# Mutating a nanobody against a Microviridae nonstructural protein

The surface covered by this nanobody consisted of one face of a helix, hydrophobic residues on neighbouring strands, and an adjoining loop. It belonged to a nonstructural protein from unclassified Microviridae, and the sequence used may represent only one domain. All structures and changes in binding described here came from computer prediction, with nothing measured at the bench.

Target sequence: MKKSIVVVKDTAARVFGTPFIVQAVAQAVRSLRDEVNSKEATSDLARHPDDFELYEIGSFDEDTGVITPAPEPIIVCRAKDLREAL

Starting nanobody: QVQLVESGGGLVQAGGSLRLSCAASGRTDSLNVMGWFRQAPGKERESVAAIELIFGFTHYADSVKGRFTISRDNSKNTVYLQMNSLKPEDTAVYYCAAGSEELTLSEEKYDYWGQGTQVTVSS

Here is the predicted structure of the unmutated complex.
């Protein structure tokens, strides 16, 4: 099985954070959306969504143990765009 | 498919500290959240704390904010509950729970449950 490798970039600090392996990129997007829209969240991402972006940087194959990097980080979404306007 | 084993419970004097651990095993790749719940004798089970497993976001019940800290160890599929400044009112069976949905303190979103560990705080 292939899993996605994702990372959050802090664009104000111009650094990428810790990479994470997820079963699907959609799981990471959902986690960020939930955090951005939570009234109880205290993270920097929830307080300053303009500063954070989610990237996919490669894949990991659980059957072979092979990591396949993306040629360049691929932007998945910006945290500010995940805010719900209801 | 997922087994949760709690440890670290025990008897402690008021004002003391305990650290609970919950080890997840089995098909843990689909888990998105883990949390701690507690049930005192004669009371309904209530939420304590939860942690999101991708990025580490946390939520706490108001009754434990500032005293309890949930954390995780990425390399071991283990979450911890550090309990400081314990009160007799914290006496309960503490349950670890895990689920595949959003970070929440609502127990209905948790599919897997441990057997519980007893915490007793004496005055």
């Amino acid at each position: 099985m292939k899993k996605s490798i994702v990372v959050v970039k802090d664009t104000a600090a111009r650094v990428f954070g810790t990479p994470f392996i997820v079963q699907a990129v959609a799981q990471a997007v959902r986690s960020l959306r939930d955090e951005v829209n939570s009234k109880e969240a205290t993270s920097d991402l929830a307080r300053h969504p303009d500063d954070f972006e989610l990237y996919e940087i490669g894949s990991f194959d659980e059957d072979t143990g092979v990591i396949t990097p993306a040629p360049e980080p691929i932007i998945v979404c910006r945290a500010k765009d995940l805010r719900e306007a209801l | 498919q997922v087994q949760l084993v709690e440890s670290g419970g025990g008897l402690v004097q008021a004002g003391g500290s305990l650290r609970l651990s919950c080890a997840a095993s089995g098909r843990t790749d689909s888990l998105n959240v883990m949390g701690w719940f507690r049930q005192a004798p004669g009371k309904e089970r209530e939420s304590v704390a939860a942690i999101e497993l991708i990025f580490g976001f946390t939520h706490y019940a108001d009754s434990v904010k500032g005293r309890f800290t949930i954390s995780r160890d990425n390399s071991k599929n283990t979450v911890y509950l550090q309990m400081n400044s314990l009160k007799p009112e914290d006496t309960a069976v503490y349950y670890c729970a895990a689920g595949s949905e959003e970070l929440t303190l609502s127990e209905e979103k948790y599919d897997y449950w441990g057997q519980g560990t007893q915490v007793t705080v004496s005055s």

Residues are numbered sequentially along each chain, without an antibody numbering scheme. At the start, the nanobody's CDR2 loop made most of the contacts: E52 hydrogen-bonded to target S31, while I54, F55 and F57 lay against the helix and nearby residues. N32 in CDR1 hydrogen-bonded to target Q27, and E102 in CDR3 rested on target D34. Every mutation was in the nanobody, and each mutant was built on and compared with the baseline, the best design up to that point.

Mutant 1. Together, N32Y, I54G and F55S decreased predicted affinity, and the complex could not be modelled with confidence. I54 had covered target V22 and Q27, and F55 had touched target V8, F20, A28, S31 and L32. Removing so much hydrophobic surface was a plausible cause, although the three mutations were not separated.

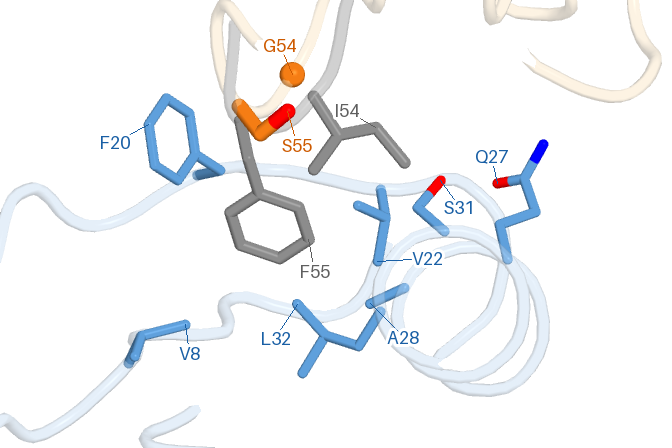
F55S and I54G laid onto the baseline pose near target F20, V22, Q27 and L32, with old side chains gray, new ones orange and target residues blue. Here and below, any dashes link polar atoms that lie close in one sampled model; only those that persist from model to model count as bonds in the text.

Mutant 2. F55L was predicted to strengthen binding greatly and became the baseline. Leucine kept the contacts with target F20, A28 and S31 but gave up V8 and L32, while the nanobody's I54 shifted from target V22 to S31. The smaller side chain may have let CDR2 settle more comfortably against the helix.

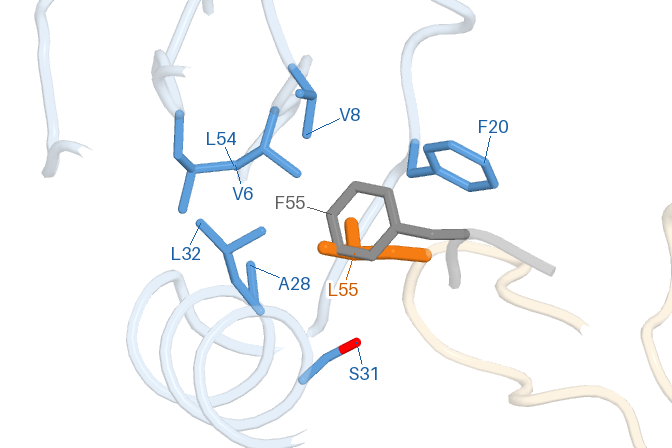
F55L beside target V8, F20, A28, S31 and L32.

Mutant 3. Predicted affinity was essentially unchanged by N32V, E52D and L105R, so the baseline stayed. D52 preserved the hydrogen bond to target S31, V32 made no steady contact, and R105 formed a salt bridge with target E40 in place of a backbone hydrogen bond. However, the nanobody's T104 lost its bond to E40, and its E102 sat near the like charge of target D34. Gains and losses may have cancelled.

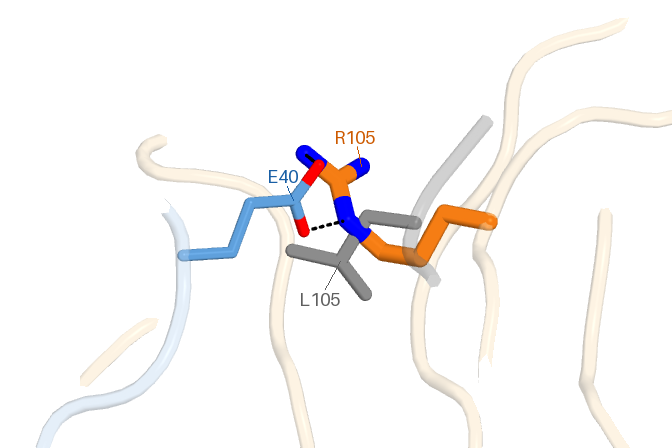
L105R beside target E40.

Mutant 4. With L55I, S100A and L105E, predicted affinity fell sharply and no reliable pose emerged. Isoleucine branches closer to the backbone than leucine and might have fitted poorly against target F20 and A28. Equally, E105 could have been repelled by target E40. S100 had only grazed target R30, but none of the three was tested alone.

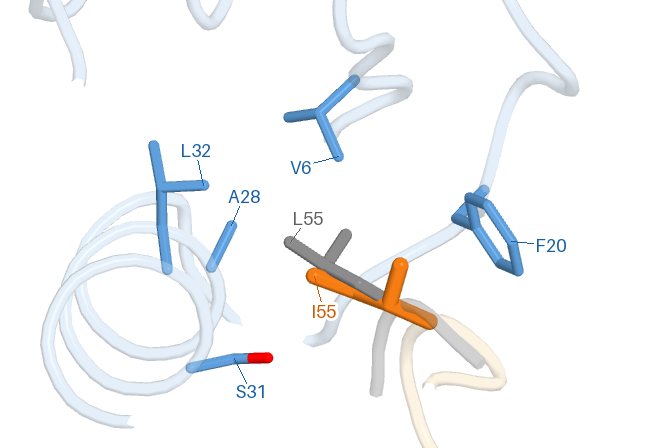
L55I laid onto the baseline pose near target F20, A28, S31 and L32.

Mutant 5. E52V was predicted to weaken binding severely, leaving the pose uncertain. Glutamate had hydrogen-bonded to target S31, which a valine side chain cannot do. Since aspartate had kept that bond in mutant 3, the position appeared to need a polar partner for the serine.

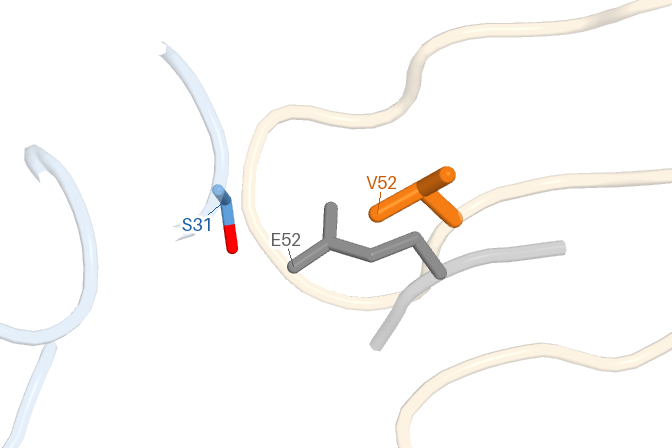
E52V beside target S31.

Mutant 6. F57G caused a large decrease in predicted affinity, with no dependable model of the complex. The phenylalanine had rested on target L32, E35 and L45. Glycine offered nothing to cover these residues and may also have loosened CDR2.

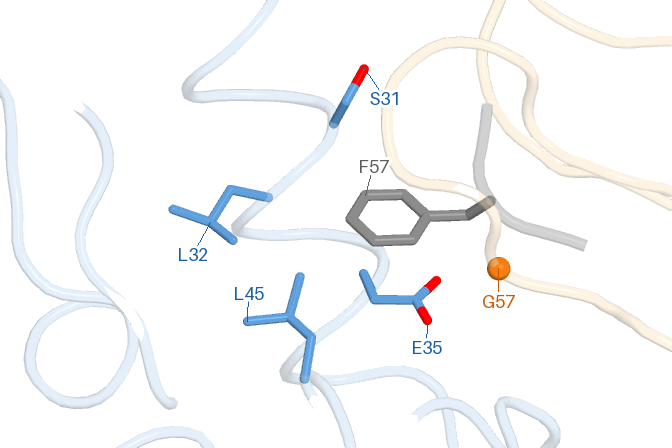
F57G beside target L32, E35 and L45.

Mutant 7. I54L was predicted to weaken binding. Leucine still touched target Q27 but exchanged S31 for V22. The two side chains are isomers, so shape probably mattered here more than hydrophobicity.

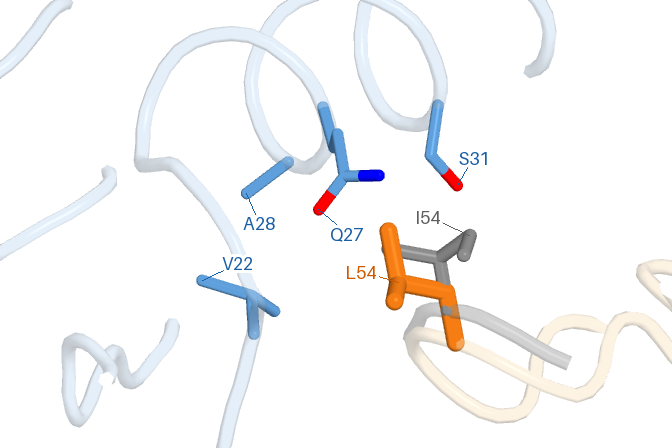
I54L beside target V22, Q27 and S31.

Mutant 8. Predicted affinity decreased with F57M. Methionine kept target L32 and E35 but no longer reached L45, and a new hydrogen bond between the nanobody's K65 and target T42 did not make up the difference. A flexible chain seemed only a partial substitute for the broad ring.

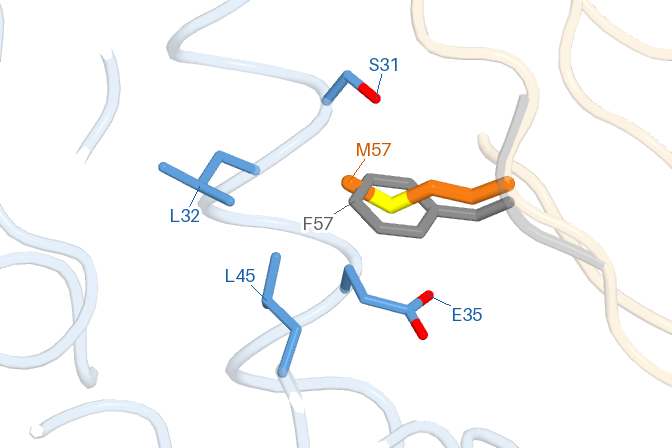
F57M beside target L32, E35 and L45.

Mutant 9. L105F lowered predicted affinity. Both leucine and phenylalanine at this CDR3 position hydrogen-bonded to target E40 through the backbone, so the contacts did not explain the loss.

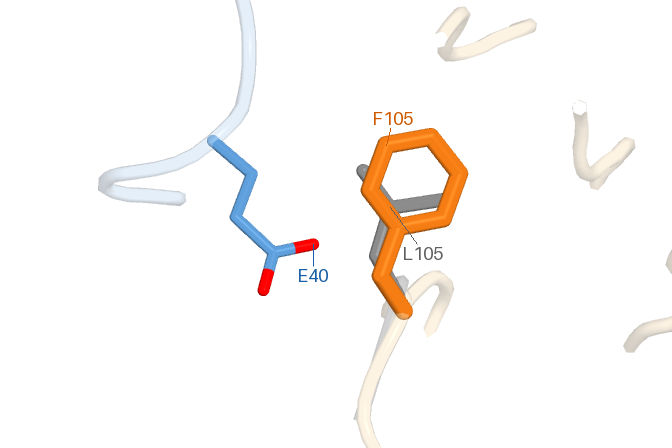
L105F beside target E40.

Mutant 10. H59R increased predicted affinity and was carried forward into the baseline. Histidine in this CDR2 position had hydrogen-bonded to target E35 and E40 and leaned on E40 and A41. Arginine kept that packing, formed a salt bridge with E35 and hydrogen-bonded to target S38, while the nanobody's L55 regained target L32. A long, positive side chain probably suited this acidic stretch where the helix meets the loop.

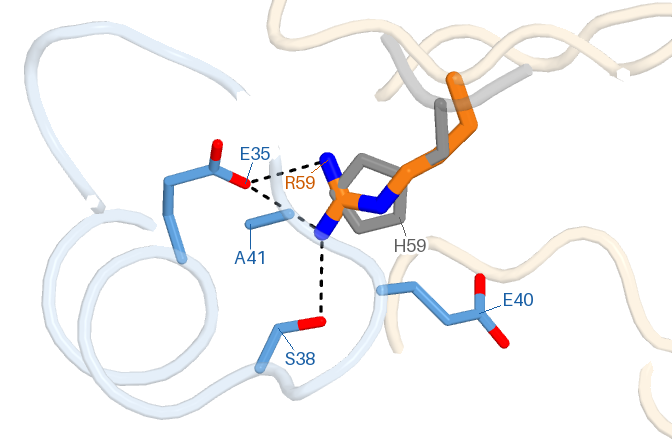
H59R beside target E35, S38, E40 and A41.

Mutant 11. F57T was predicted to weaken binding greatly, and the nanobody could not be placed reliably. In this baseline, the ring had lain on target E35 and L45. Threonine was presumably too short and polar to replace it, consistent with the heavy loss for glycine and the milder one for methionine.

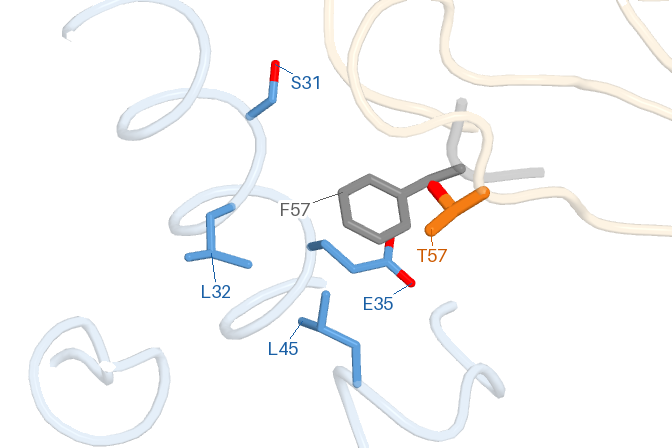
F57T beside target L32, E35 and L45.

Mutant 12. Predicted affinity dropped steeply with R59F, which also yielded no trustworthy pose. Phenylalanine could supply neither the salt bridge to target E35 nor the hydrogen bond to S38. Bulk alone seemed insufficient among these polar residues.

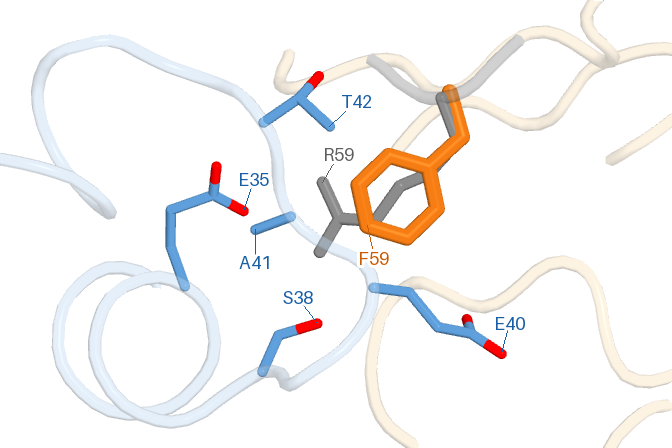
R59F beside target E35, S38, E40 and A41.

Mutant 13. The combination of I54L, L55M and F57H greatly decreased predicted affinity and left the binding mode unresolved. It altered three side chains that had covered the target helix from Q27 to E35, along with F20 and L45. I54L had already been unfavorable alone, but each mutation's share remained unknown.

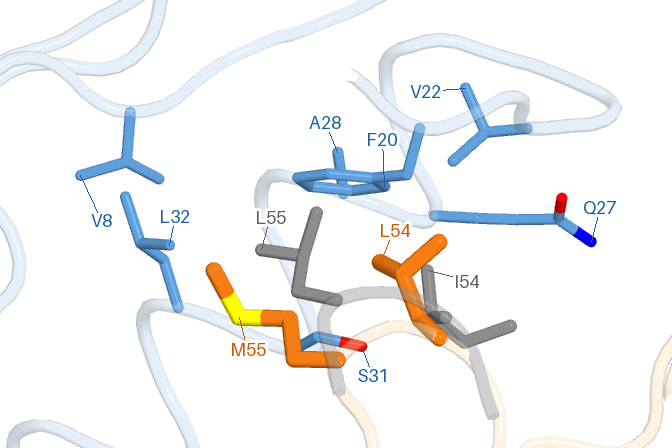
L55M and I54L beside target F20, Q27, A28, S31 and L32.

Mutant 14. I54M was predicted to weaken binding. Methionine touched target Q27 but lost S31, as leucine had in mutant 7. This suggested that isoleucine's compact, branched shape fitted the helix better.

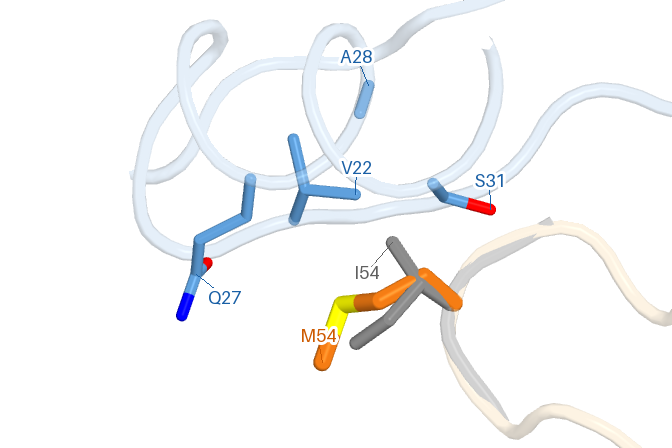
I54M beside target Q27 and S31.

Mutant 15. Predicted affinity increased with N32Y, G56D and K109Y, and all three entered the baseline. Where N32 had only brushed target R30, tyrosine lay against it and hydrogen-bonded to target D34, a job suited to a ring tipped with a hydroxyl. D56 made fuller contact with target F20 than glycine had, and the nanobody's S100 and E101 gained backbone hydrogen bonds to R30. Position 109 made no steady contact before or after. No mutation could be credited alone, but the result suggested that N32Y need not have caused the loss in mutant 1.

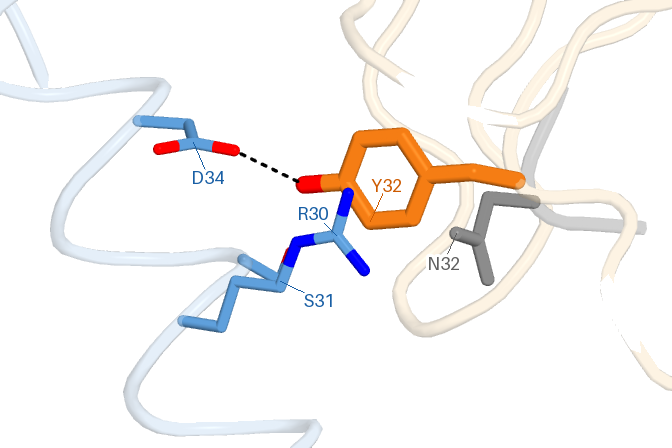
N32Y beside target R30, S31 and D34.

Mutant 16. R59I brought a large fall in predicted affinity. Arginine had engaged target E35, S38, E40 and A41, whereas isoleucine merely grazed E40. As with phenylalanine, the likely problem was a nonpolar side chain facing residues that offered charge and hydrogen bonds.

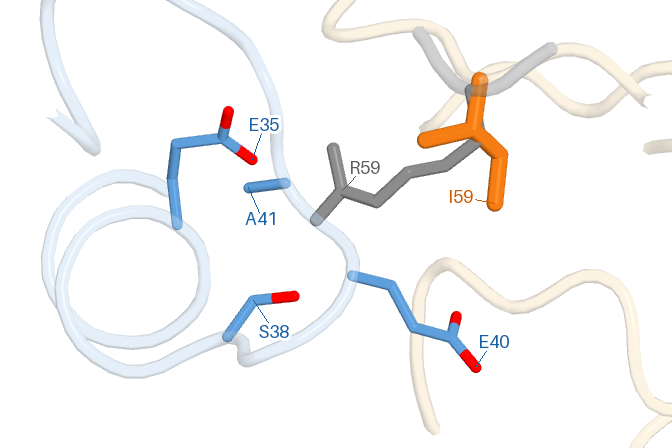
R59I beside target E35, S38, E40 and A41.

Mutant 17. E52L, I54V and L105M together were predicted to weaken binding substantially. L52 touched target S31 without hydrogen-bonding to it. V54 left target Q27 for A28 and made a backbone hydrogen bond to S31, while L55 gained target V8. In CDR3, both M105 and T104 lost the hydrogen bonds to target E40. The loss of these polar links may have outweighed the new contacts, echoing E52V.

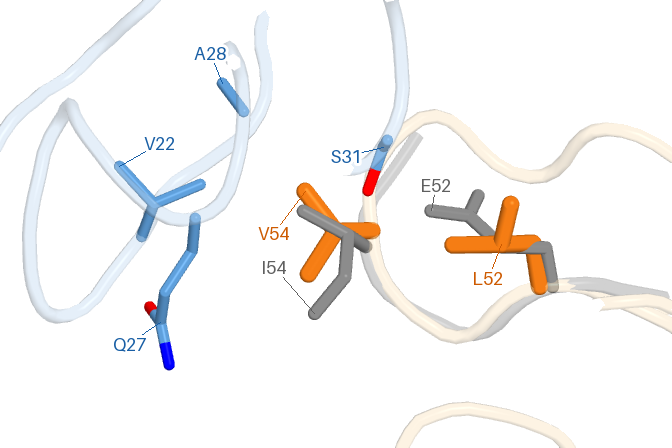
I54V and E52L beside target Q27, A28 and S31.

Mutant 18. Predicted affinity decreased with I54L, S100T and E101D. T100 lost the backbone hydrogen bond to target R30, while D101 kept its own. L54 retained both target Q27 and S31 this time, so the cost could have come from the missing bond, from leucine's shape, or from both.

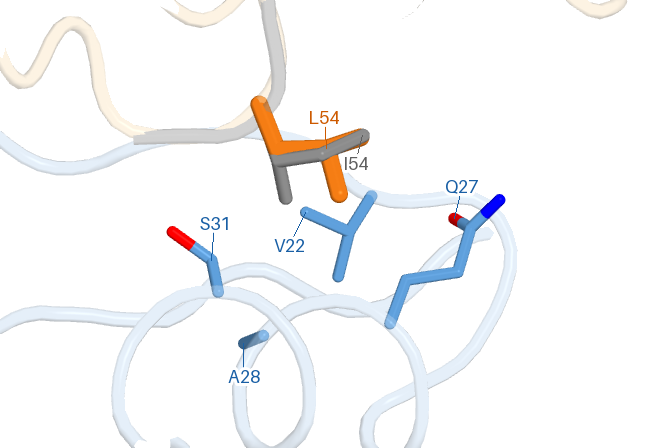
I54L beside target Q27 and S31.

Mutant 15 was the best design overall, carrying N32Y, F55L, G56D, H59R and K109Y. Its interface was modelled with confidence, and its predicted affinity was far higher than that of the starting nanobody.

Final nanobody: QVQLVESGGGLVQAGGSLRLSCAASGRTDSLYVMGWFRQAPGKERESVAAIELILDFTRYADSVKGRFTISRDNSKNTVYLQMNSLKPEDTAVYYCAAGSEELTLSEEYYDYWGQGTQVTVSS

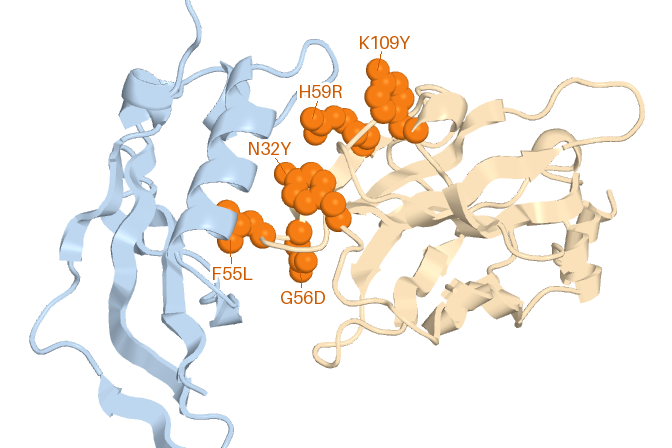
The whole final complex, with the target pale blue, the nanobody pale orange and side chains that differ from the start as orange spheres.

For this target, the predictions favored an interface carried mainly by CDR2, with closely fitted hydrophobic side chains: isoleucine at 54 against target Q27 and S31, leucine at 55 against target F20 and A28, and phenylalanine at 57 over target L32, E35 and L45. They also favored a carboxylate at 52 to bond with target S31, and arginine at 59 to pair with target E35. With less certainty, they supported tyrosine at 32 beside target R30 and D34, aspartate at 56, and keeping the CDR3 hydrogen bonds to target R30 and E40. The changes to avoid were nonpolar residues at 52 or 59, small residues at 57, and phenylalanine at 55 or 105. Even conservative swaps at 54 and 57 lowered predicted affinity.